Interviewer: The target is a cohesin domain-containing protein from Teredinibacter: MKKIHVIQLVSALLLAAHLTSANAITIDILPTEQTVLLGDQVGVDIWVSDLGDNFALGDFDFDLAFDSSIISFDSVSFGSGLGESWQDYSATDGLLNLNELSWETAGSLLTNQAMNFSLATILFNTEAIGSTQVSFSTVWALGDQWGNPFDFTTSDGTINVIGGVNPVPLPGSLPLMLSGLIAAGFVRYKKQLLSRFK

The starting design is an 84-residue minibinder: MSLEEAREDIRRQLAEGYAEWTGEPAESLLTISNDALEQLLGFRKHMVEGRPGLSIESVKEDDNPFGRALAEGYSQLMAALEAQ

A model of the two together, with the target as the first chain:
């Protein structure tokens, strides 16, 4: 009875301390703004920062929202910062969930994980001219090495899709013009060389 | 079944679920430490309970075989701990 009571008391104190000691971190979609041509793929990077010396990221689970009439999900590549882990995603029109759950020990995460690193890189196909954000619509989980939630801020990314410009065909004279410049330079060189032999 | 036997069964079922899901073996799951195993199963419970309408029991019906294995493993571990 006494041992069980003490264990329960210590466990409750440790849990309460973990719940109240969450570190503030930043989760950003980078680049913050970019402009791409319709027909190109476009990528964003999900970046975590400000973990600090005493915390590591152990799990995350969030939804990203975007305008599916402008861009569509193509693929995701998870980073390696959580070590050996469950990684999964699901995509529907305009909504992408990413989740990762580490099975590294807390000590391994603290020792090996950087304080700033990429969680994932996402590729989109461009579907139409226009502008869309890629934004955090719901953060279901963002936990430290013990599963305690972080305090966090987020930054969205903006993707502007513009019409492609057809390359203006080079006039036939441009290659000829470059040839003329080379020939003129060679003639000047010969004149300079000959004047030295007087 | 002893606690250690339960842990070995859970390791195997996690590795099997991961392999079924990804097509790749998960040797690190077969040798995962006791502490890391408890953290992994606890993380799954935490993530599931953070979403409205989900529970460990409901995600045993998850389409993802690794997700099912994690939920089954959590329940097995709790049952084994209670039986001590």
């Amino acid at each position: 009875m006494k041992k069980i009571h003490v264990i329960q008391l210590v466990s409750a104190l440790l849990l309460a301390a973990h719940l109240t000691s969450a570190n503030a971190i930043t989760i950003d979609i980078l680049p913050t703004e970019q402009t791409v041509l319709l027909g190109d793929q476009v990528g964003v990077d999900i970046w975590v920062s400000d973990l600090g010396d005493n915390f590591a990221l152990g799990d995350f689970d969030f939804d990203l929202a975007f305008d599916s009439s402008i861009i569509s999900f193509d693929s995701v590549s998870f980073g390696s910062g959580l070590g050996e882990s469950w990684q999964d995603y699901s995509a529907t029109d305009g909504l992408l969930n990413l989740n990762e759950l580490s099975w590294e020990t807390a000590g391994s995460l603290l020792t090996n994980q950087a304080m700033n690193f990429s969680l994932a890189t996402i590729l989109f196909n461009t579907e139409a001219i226009g502008s869309t954000q890629v934004s955090f619509s719901t953060v279901w989980a963002l936990g430290d090495q013990w599963g305690n939630p972080f305090d966090f801020t987020t930054s969205d990314g903006t993707i502007n899709v513009i019409g492609g410009v057809n390359p203006v065909p080079l006039p036939g004279s441009l290659p000829l013009m470059l040839s003329g410049l080379i020939a003129a330079g060679f003639v000047r060189y010969k004149k300079q060389l000959l004047s030295r032999f007087k | 079944m002893s606690l250690e036997e339960a842990r070995e069964d859970i390791r195997r079922q996690l590795a099997e679920g991961y392999a079924e899901w990804t097509g790749e073996p998960a040797e690190s799951l077969l040798t995962i430490s006791n502490d890391a195993l408890e953290q992994l199963l606890g993380f799954r419970k935490h993530m599931v309970e953070g979403r409205p309408g989900l529970s460990i029991e409901s995600v045993k019906e998850d389409d993802n075989p690794f997700g099912r294995a994690l939920a089954e493993g959590y329940s097995q571990l709790m049952a084994a701990l209670e039986a001590q």

What does the site look like?

Designer: It is a face of strands and neighboring loops. The target offers tryptophans W86, W103, W140 and W146, the nonpolar L101, and acidic D59 and D61. The structures and effects on binding I describe all come from prediction, not laboratory measurement.

Interviewer: Call the best design at any point the template. Binder R51, in a loop, forms a salt bridge with target D61 and rests against W140. Would ordering R51A give me a better binder?

Designer: No, it is predicted to be far worse, so the template stays. The candidate cannot be placed reliably on the target, probably because alanine has neither the charge for D61 nor the reach for W140.

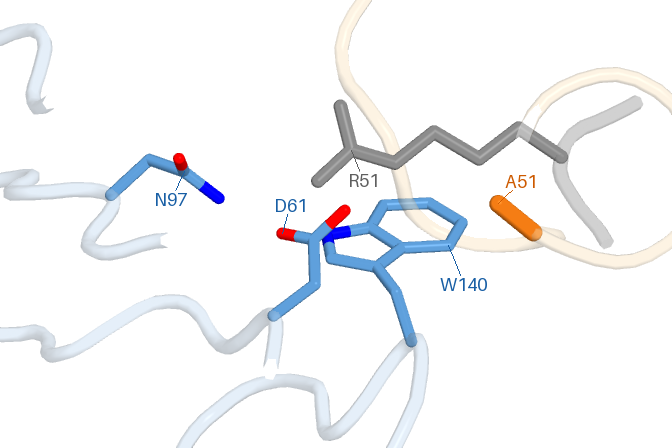
R51A is overlaid on the template's pose, with the old side chain gray, the new one orange, and target D61, N97 and W140 blue. The close-ups each come from a single predicted structure, whose polar contacts are dashed; only those that persist from model to model count as bonds in the text.

Interviewer: R51N puts a polar group in place of that salt-bridging arginine. Is it worse than the template?

Designer: Yes, far worse in the prediction, with no dependable binding position. Asparagine is short and neutral, so polarity alone seems insufficient.

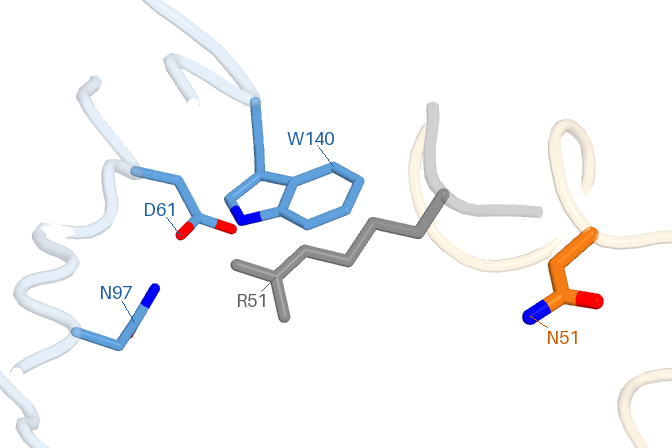
R51N is overlaid on the template's pose beside target D61, N97 and W140.

Interviewer: Binder A36, in helix 3, grazes target W103 and T105. Would A36L be expected to raise or lower binding?

Designer: Lower it, most likely by a lot. The candidate's placement is uncertain, but leucine may be too large for the space between helix and target loop.

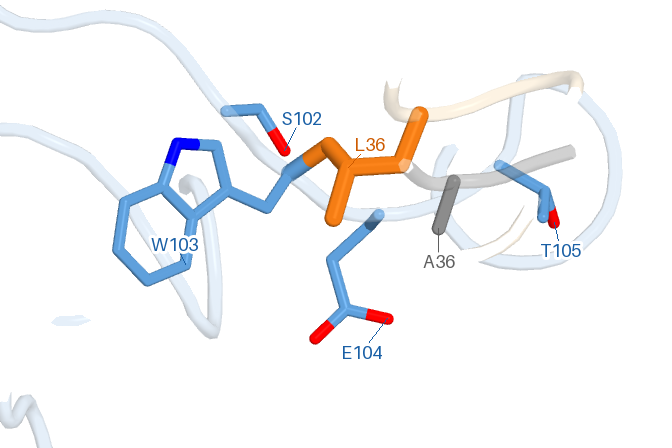
A36L is shown with target S102, W103, E104 and T105.

Interviewer: Binder Y18, in helix 1, lies against target W103. Is Y18F affinity-enhancing, affinity-reducing or neutral?

Designer: Affinity-enhancing, as modelled, and it becomes the template. F18 keeps the W103 contact, while binder Q39 gains one with target W146. Removing the hydroxyl may suit these nonpolar surroundings, though the contacts do not settle the reason.

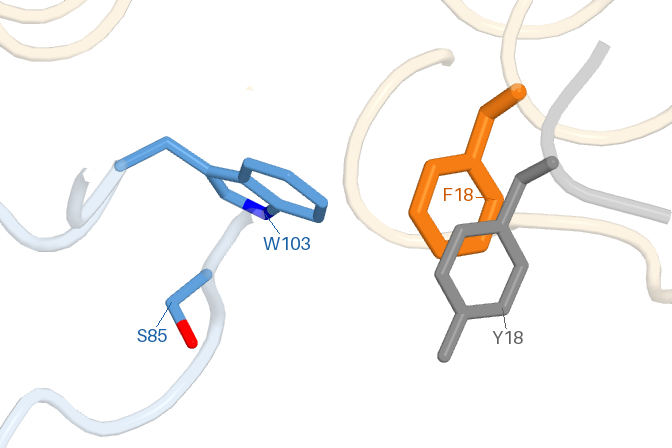
Y18F is shown with target S85 and W103.

Interviewer: Binder E82, in helix 5, only brushes target V6. Would E82A get me a better binder than I have now?

Designer: No, the prediction is for an equivalent one, and the template keeps E82. Alanine makes no consistent target contact, though binder Q39 now meets target T105. The position looks peripheral.

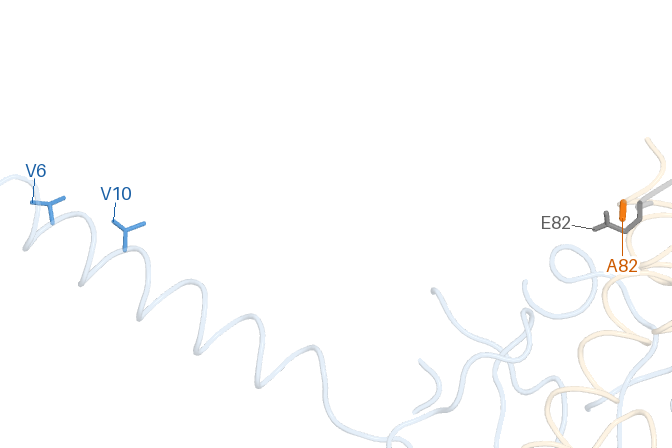
E82A is shown with target V6 and V10.

Interviewer: Binder R44, in helix 3, leans on target W86. Is the R44F candidate worse at binding?

Designer: Yes, it is predicted to be much worse, and no trustworthy complex emerges. A rigid ring may not fit where flexible arginine does, or the lost charge may matter near an acidic surface.

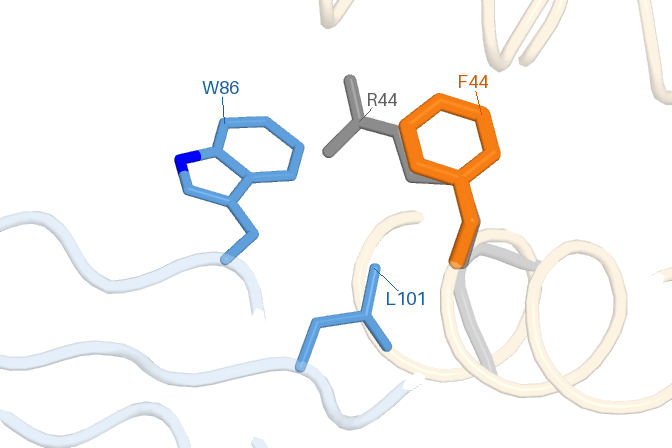
R44F is shown with target W86 and L101.

Interviewer: Back to binder R51, against target D61 and W140. Should R51V raise or lower binding?

Designer: Lower it sharply, by the prediction, which leaves the binder's position unresolved. Valine is nonpolar, but it is probably too short to replace arginine along W140, and it cannot pair with D61.

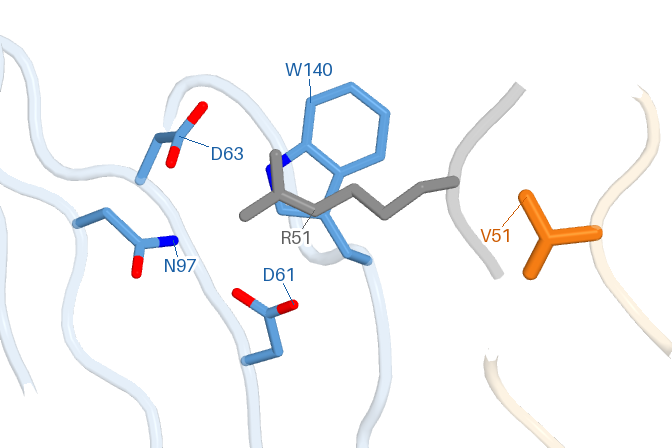
R51V is overlaid on the template's pose near target D61, D63, N97 and W140.

Interviewer: Binder G50 ends helix 3, just within reach of target W140. How would you classify G50A?

Designer: Strongly affinity-reducing, as computed, with no reliable arrangement to inspect. Glycine at a helix end often takes backbone angles unfavorable for other residues, so alanine might distort the turn that presents binder R51.

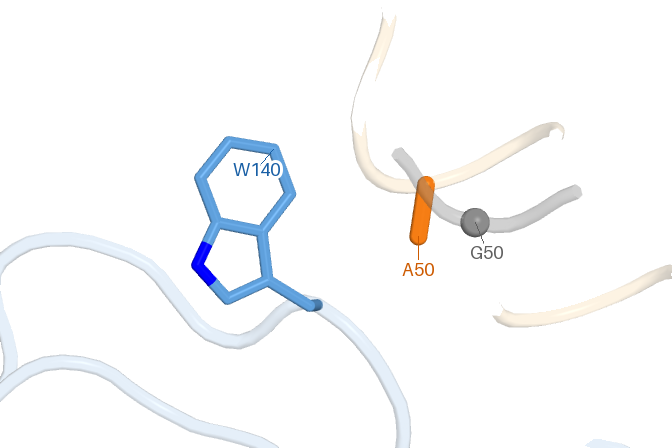
G50A is shown with target W140.

Interviewer: R51F puts an aromatic ring where the binder's arginine meets target D61 and W140. Would ordering it give me a better binder?

Designer: No, expect a far worse one, again without a credible placement. Alanine, asparagine, valine and phenylalanine all fare alike, which suggests this position needs a positive charge on a long side chain.

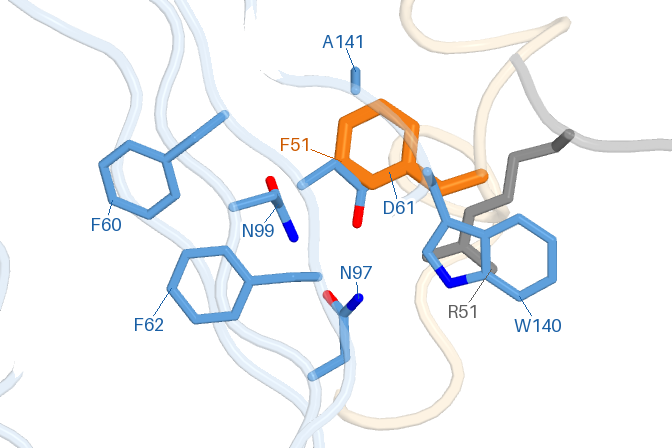
R51F is overlaid on the template's pose among target residues including D61, N97, N99 and W140.

Interviewer: Binder F43, in helix 3, sits against target L101, W146 and G147. Is F43R worse than the template?

Designer: No, it is predicted to be far better, and the template becomes Y18F+F43R. R43 lies along target G58, D59 and L101 and hydrogen-bonds to the backbone of S102, E104 and Q145. Binder A26, R44 and H46 gain contacts with target W103, L101 and L142 respectively, while binder M47 loses target D61. The pocket probably offers backbone oxygens that arginine can satisfy and phenylalanine cannot, with acidic D59 also favoring the charge.

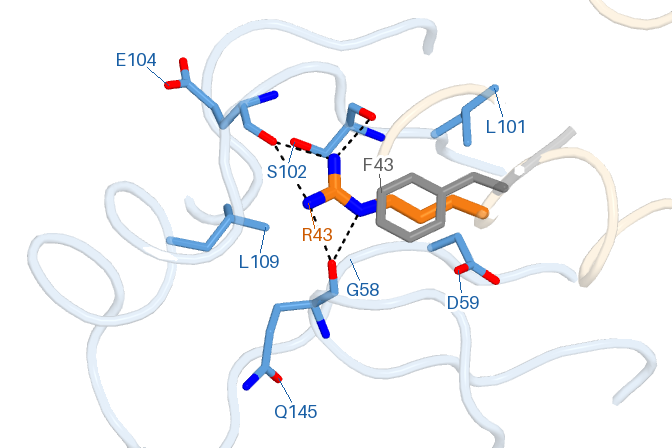
F43R is shown with target G58, D59, L101, S102, E104, L109 and Q145.

Interviewer: Binder G67, in helix 5, makes only glancing contact with target W86. Would you expect G67M to raise or lower binding?

Designer: Raise it, most likely, and this substitution joins the template. M67 settles against W86, while binder R44 and L70 lose their contacts with it. Flexible, nonpolar methionine plausibly fills space that glycine leaves beside the ring.

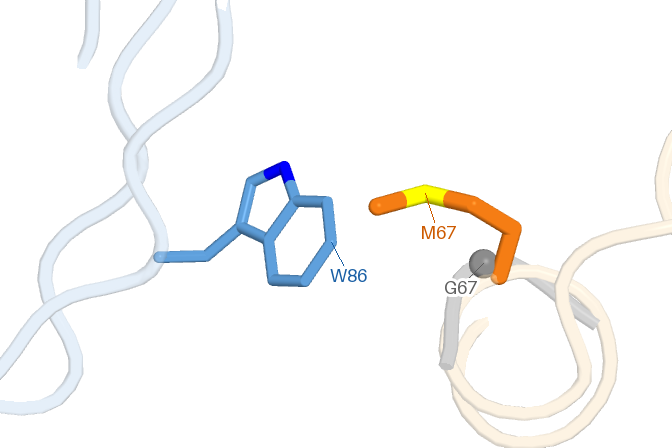
G67M is shown with target W86, the earlier binder overlaid on the new pose.

Interviewer: Binder L29, in helix 2, rests on target W103. Does L29N enhance affinity, reduce it or leave it alone?

Designer: It greatly reduces predicted affinity, so L29 stays. N29 has no lasting target contact, binder A26 loses W103, and binder S28 loses its hydrogen bonds to target E84 and W103. Leucine's nonpolar contact seems to hold this whole stretch in place.

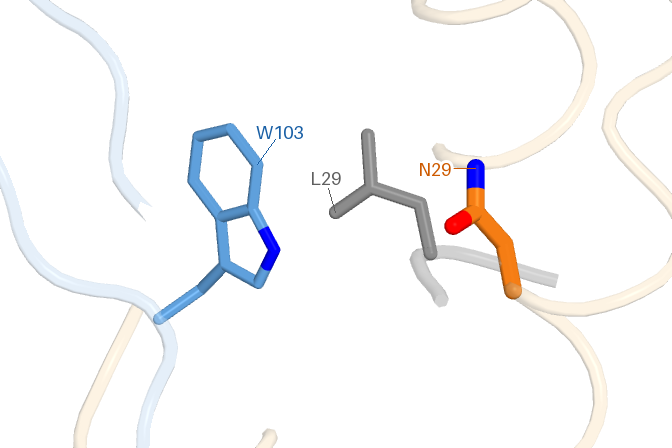
L29N is shown with target W103.

Interviewer: Binder L81, in helix 5, skims target I7. Would I get a better binder by ordering L81V?

Designer: No, an equivalent one in the prediction, and the template is unchanged. V81 touches target V10, but trading one small nonpolar contact for another apparently matters little.

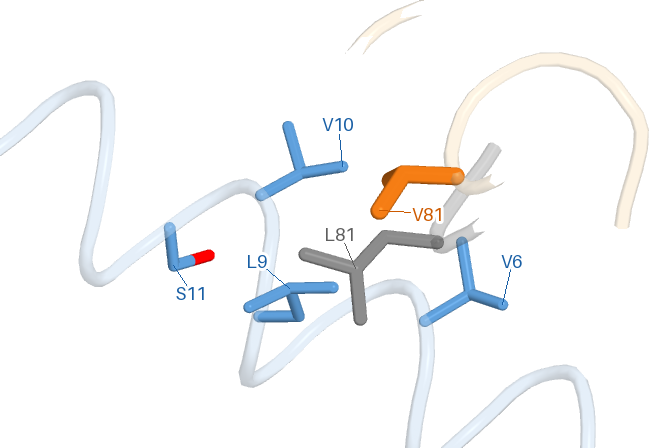
L81V is shown with target V6, L9, V10 and S11.

Interviewer: In the current template, binder A36 sits against target T105. Is A36G worse at binding?

Designer: No, it is modelled as equivalent, and alanine stays. G36 scarcely reaches T105, while binder Q39 gains contact with target A106. Taken with A36L on the starting design, this suggests the methyl group is dispensable but room for bulk is limited.

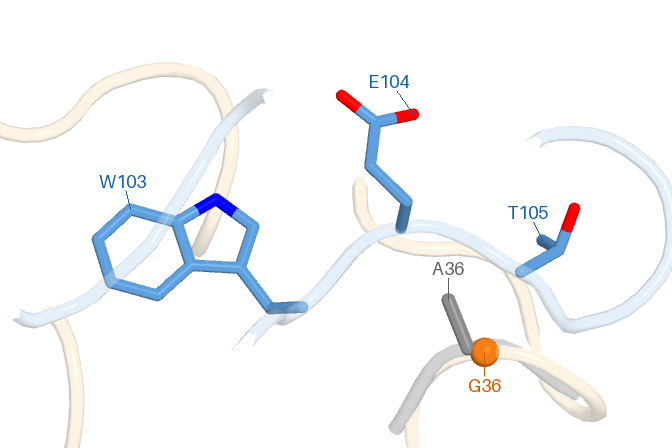
A36G is shown with target W103, E104 and T105.

Interviewer: Binder M47, in helix 3, contacts target D59 and L101. Would M47Q be expected to raise or lower binding?

Designer: Neither; predicted binding is about the same, so M47 stays. Q47 keeps those contacts and adds hydrogen bonds to target N99 and the backbone of F60 and E100, while binder R43 loses target L101. The new bonds may only repay the cost of taking an amide out of water.

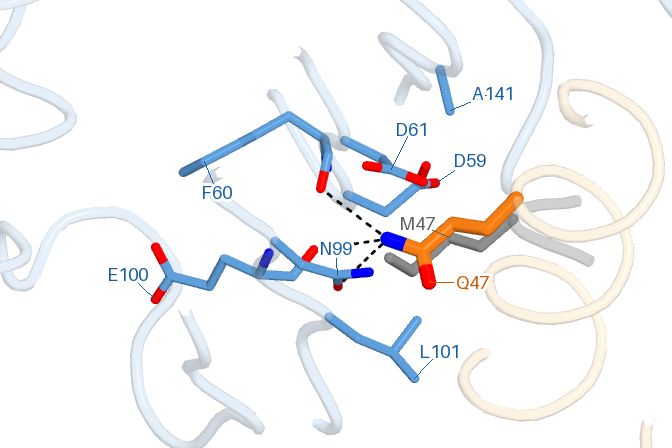
M47Q is shown with target residues including D59, F60, N99, E100 and L101.

Interviewer: Which candidate ranks best overall?

Designer: Y18F+F43R+G67M, which has a confidently modelled interface and is predicted to bind far better than the start: MSLEEAREDIRRQLAEGFAEWTGEPAESLLTISNDALEQLLGRRKHMVEGRPGLSIESVKEDDNPFMRALAEGYSQLMAALEAQ

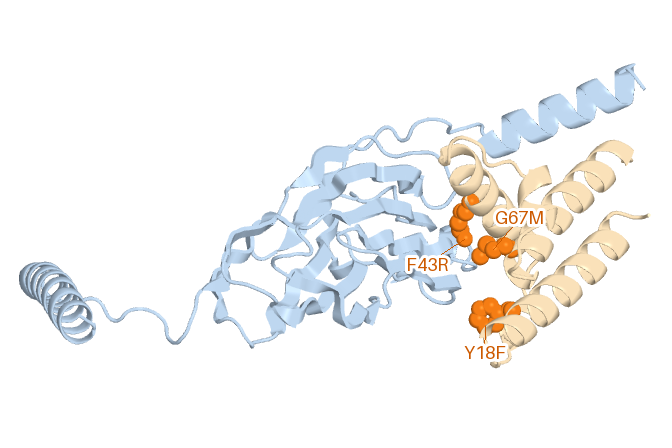
The final complex shows the target in pale blue and the binder in pale orange, with the side chains from Y18F+F43R+G67M as orange spheres.

Interviewer: What does this target want from a binder?

Designer: The predictions favor arginine at binder position 43, reaching the target's backbone near D59, and at 51, pairing with target D61 beside W140. Glycine is preferred to alanine at 50. They also favor nonpolar side chains on the target's other tryptophans: binder F18 against W86 and W103, L29 against W103, and M67 against W86.

They argue against neutral replacements at binder position 51, leucine's bulk at 36, phenylalanine at 44 and a small polar residue at 29. Positions 81 and 82 tolerate the smaller side chains tried, and glutamine at 47 shows that extra hydrogen bonds need not improve predicted binding.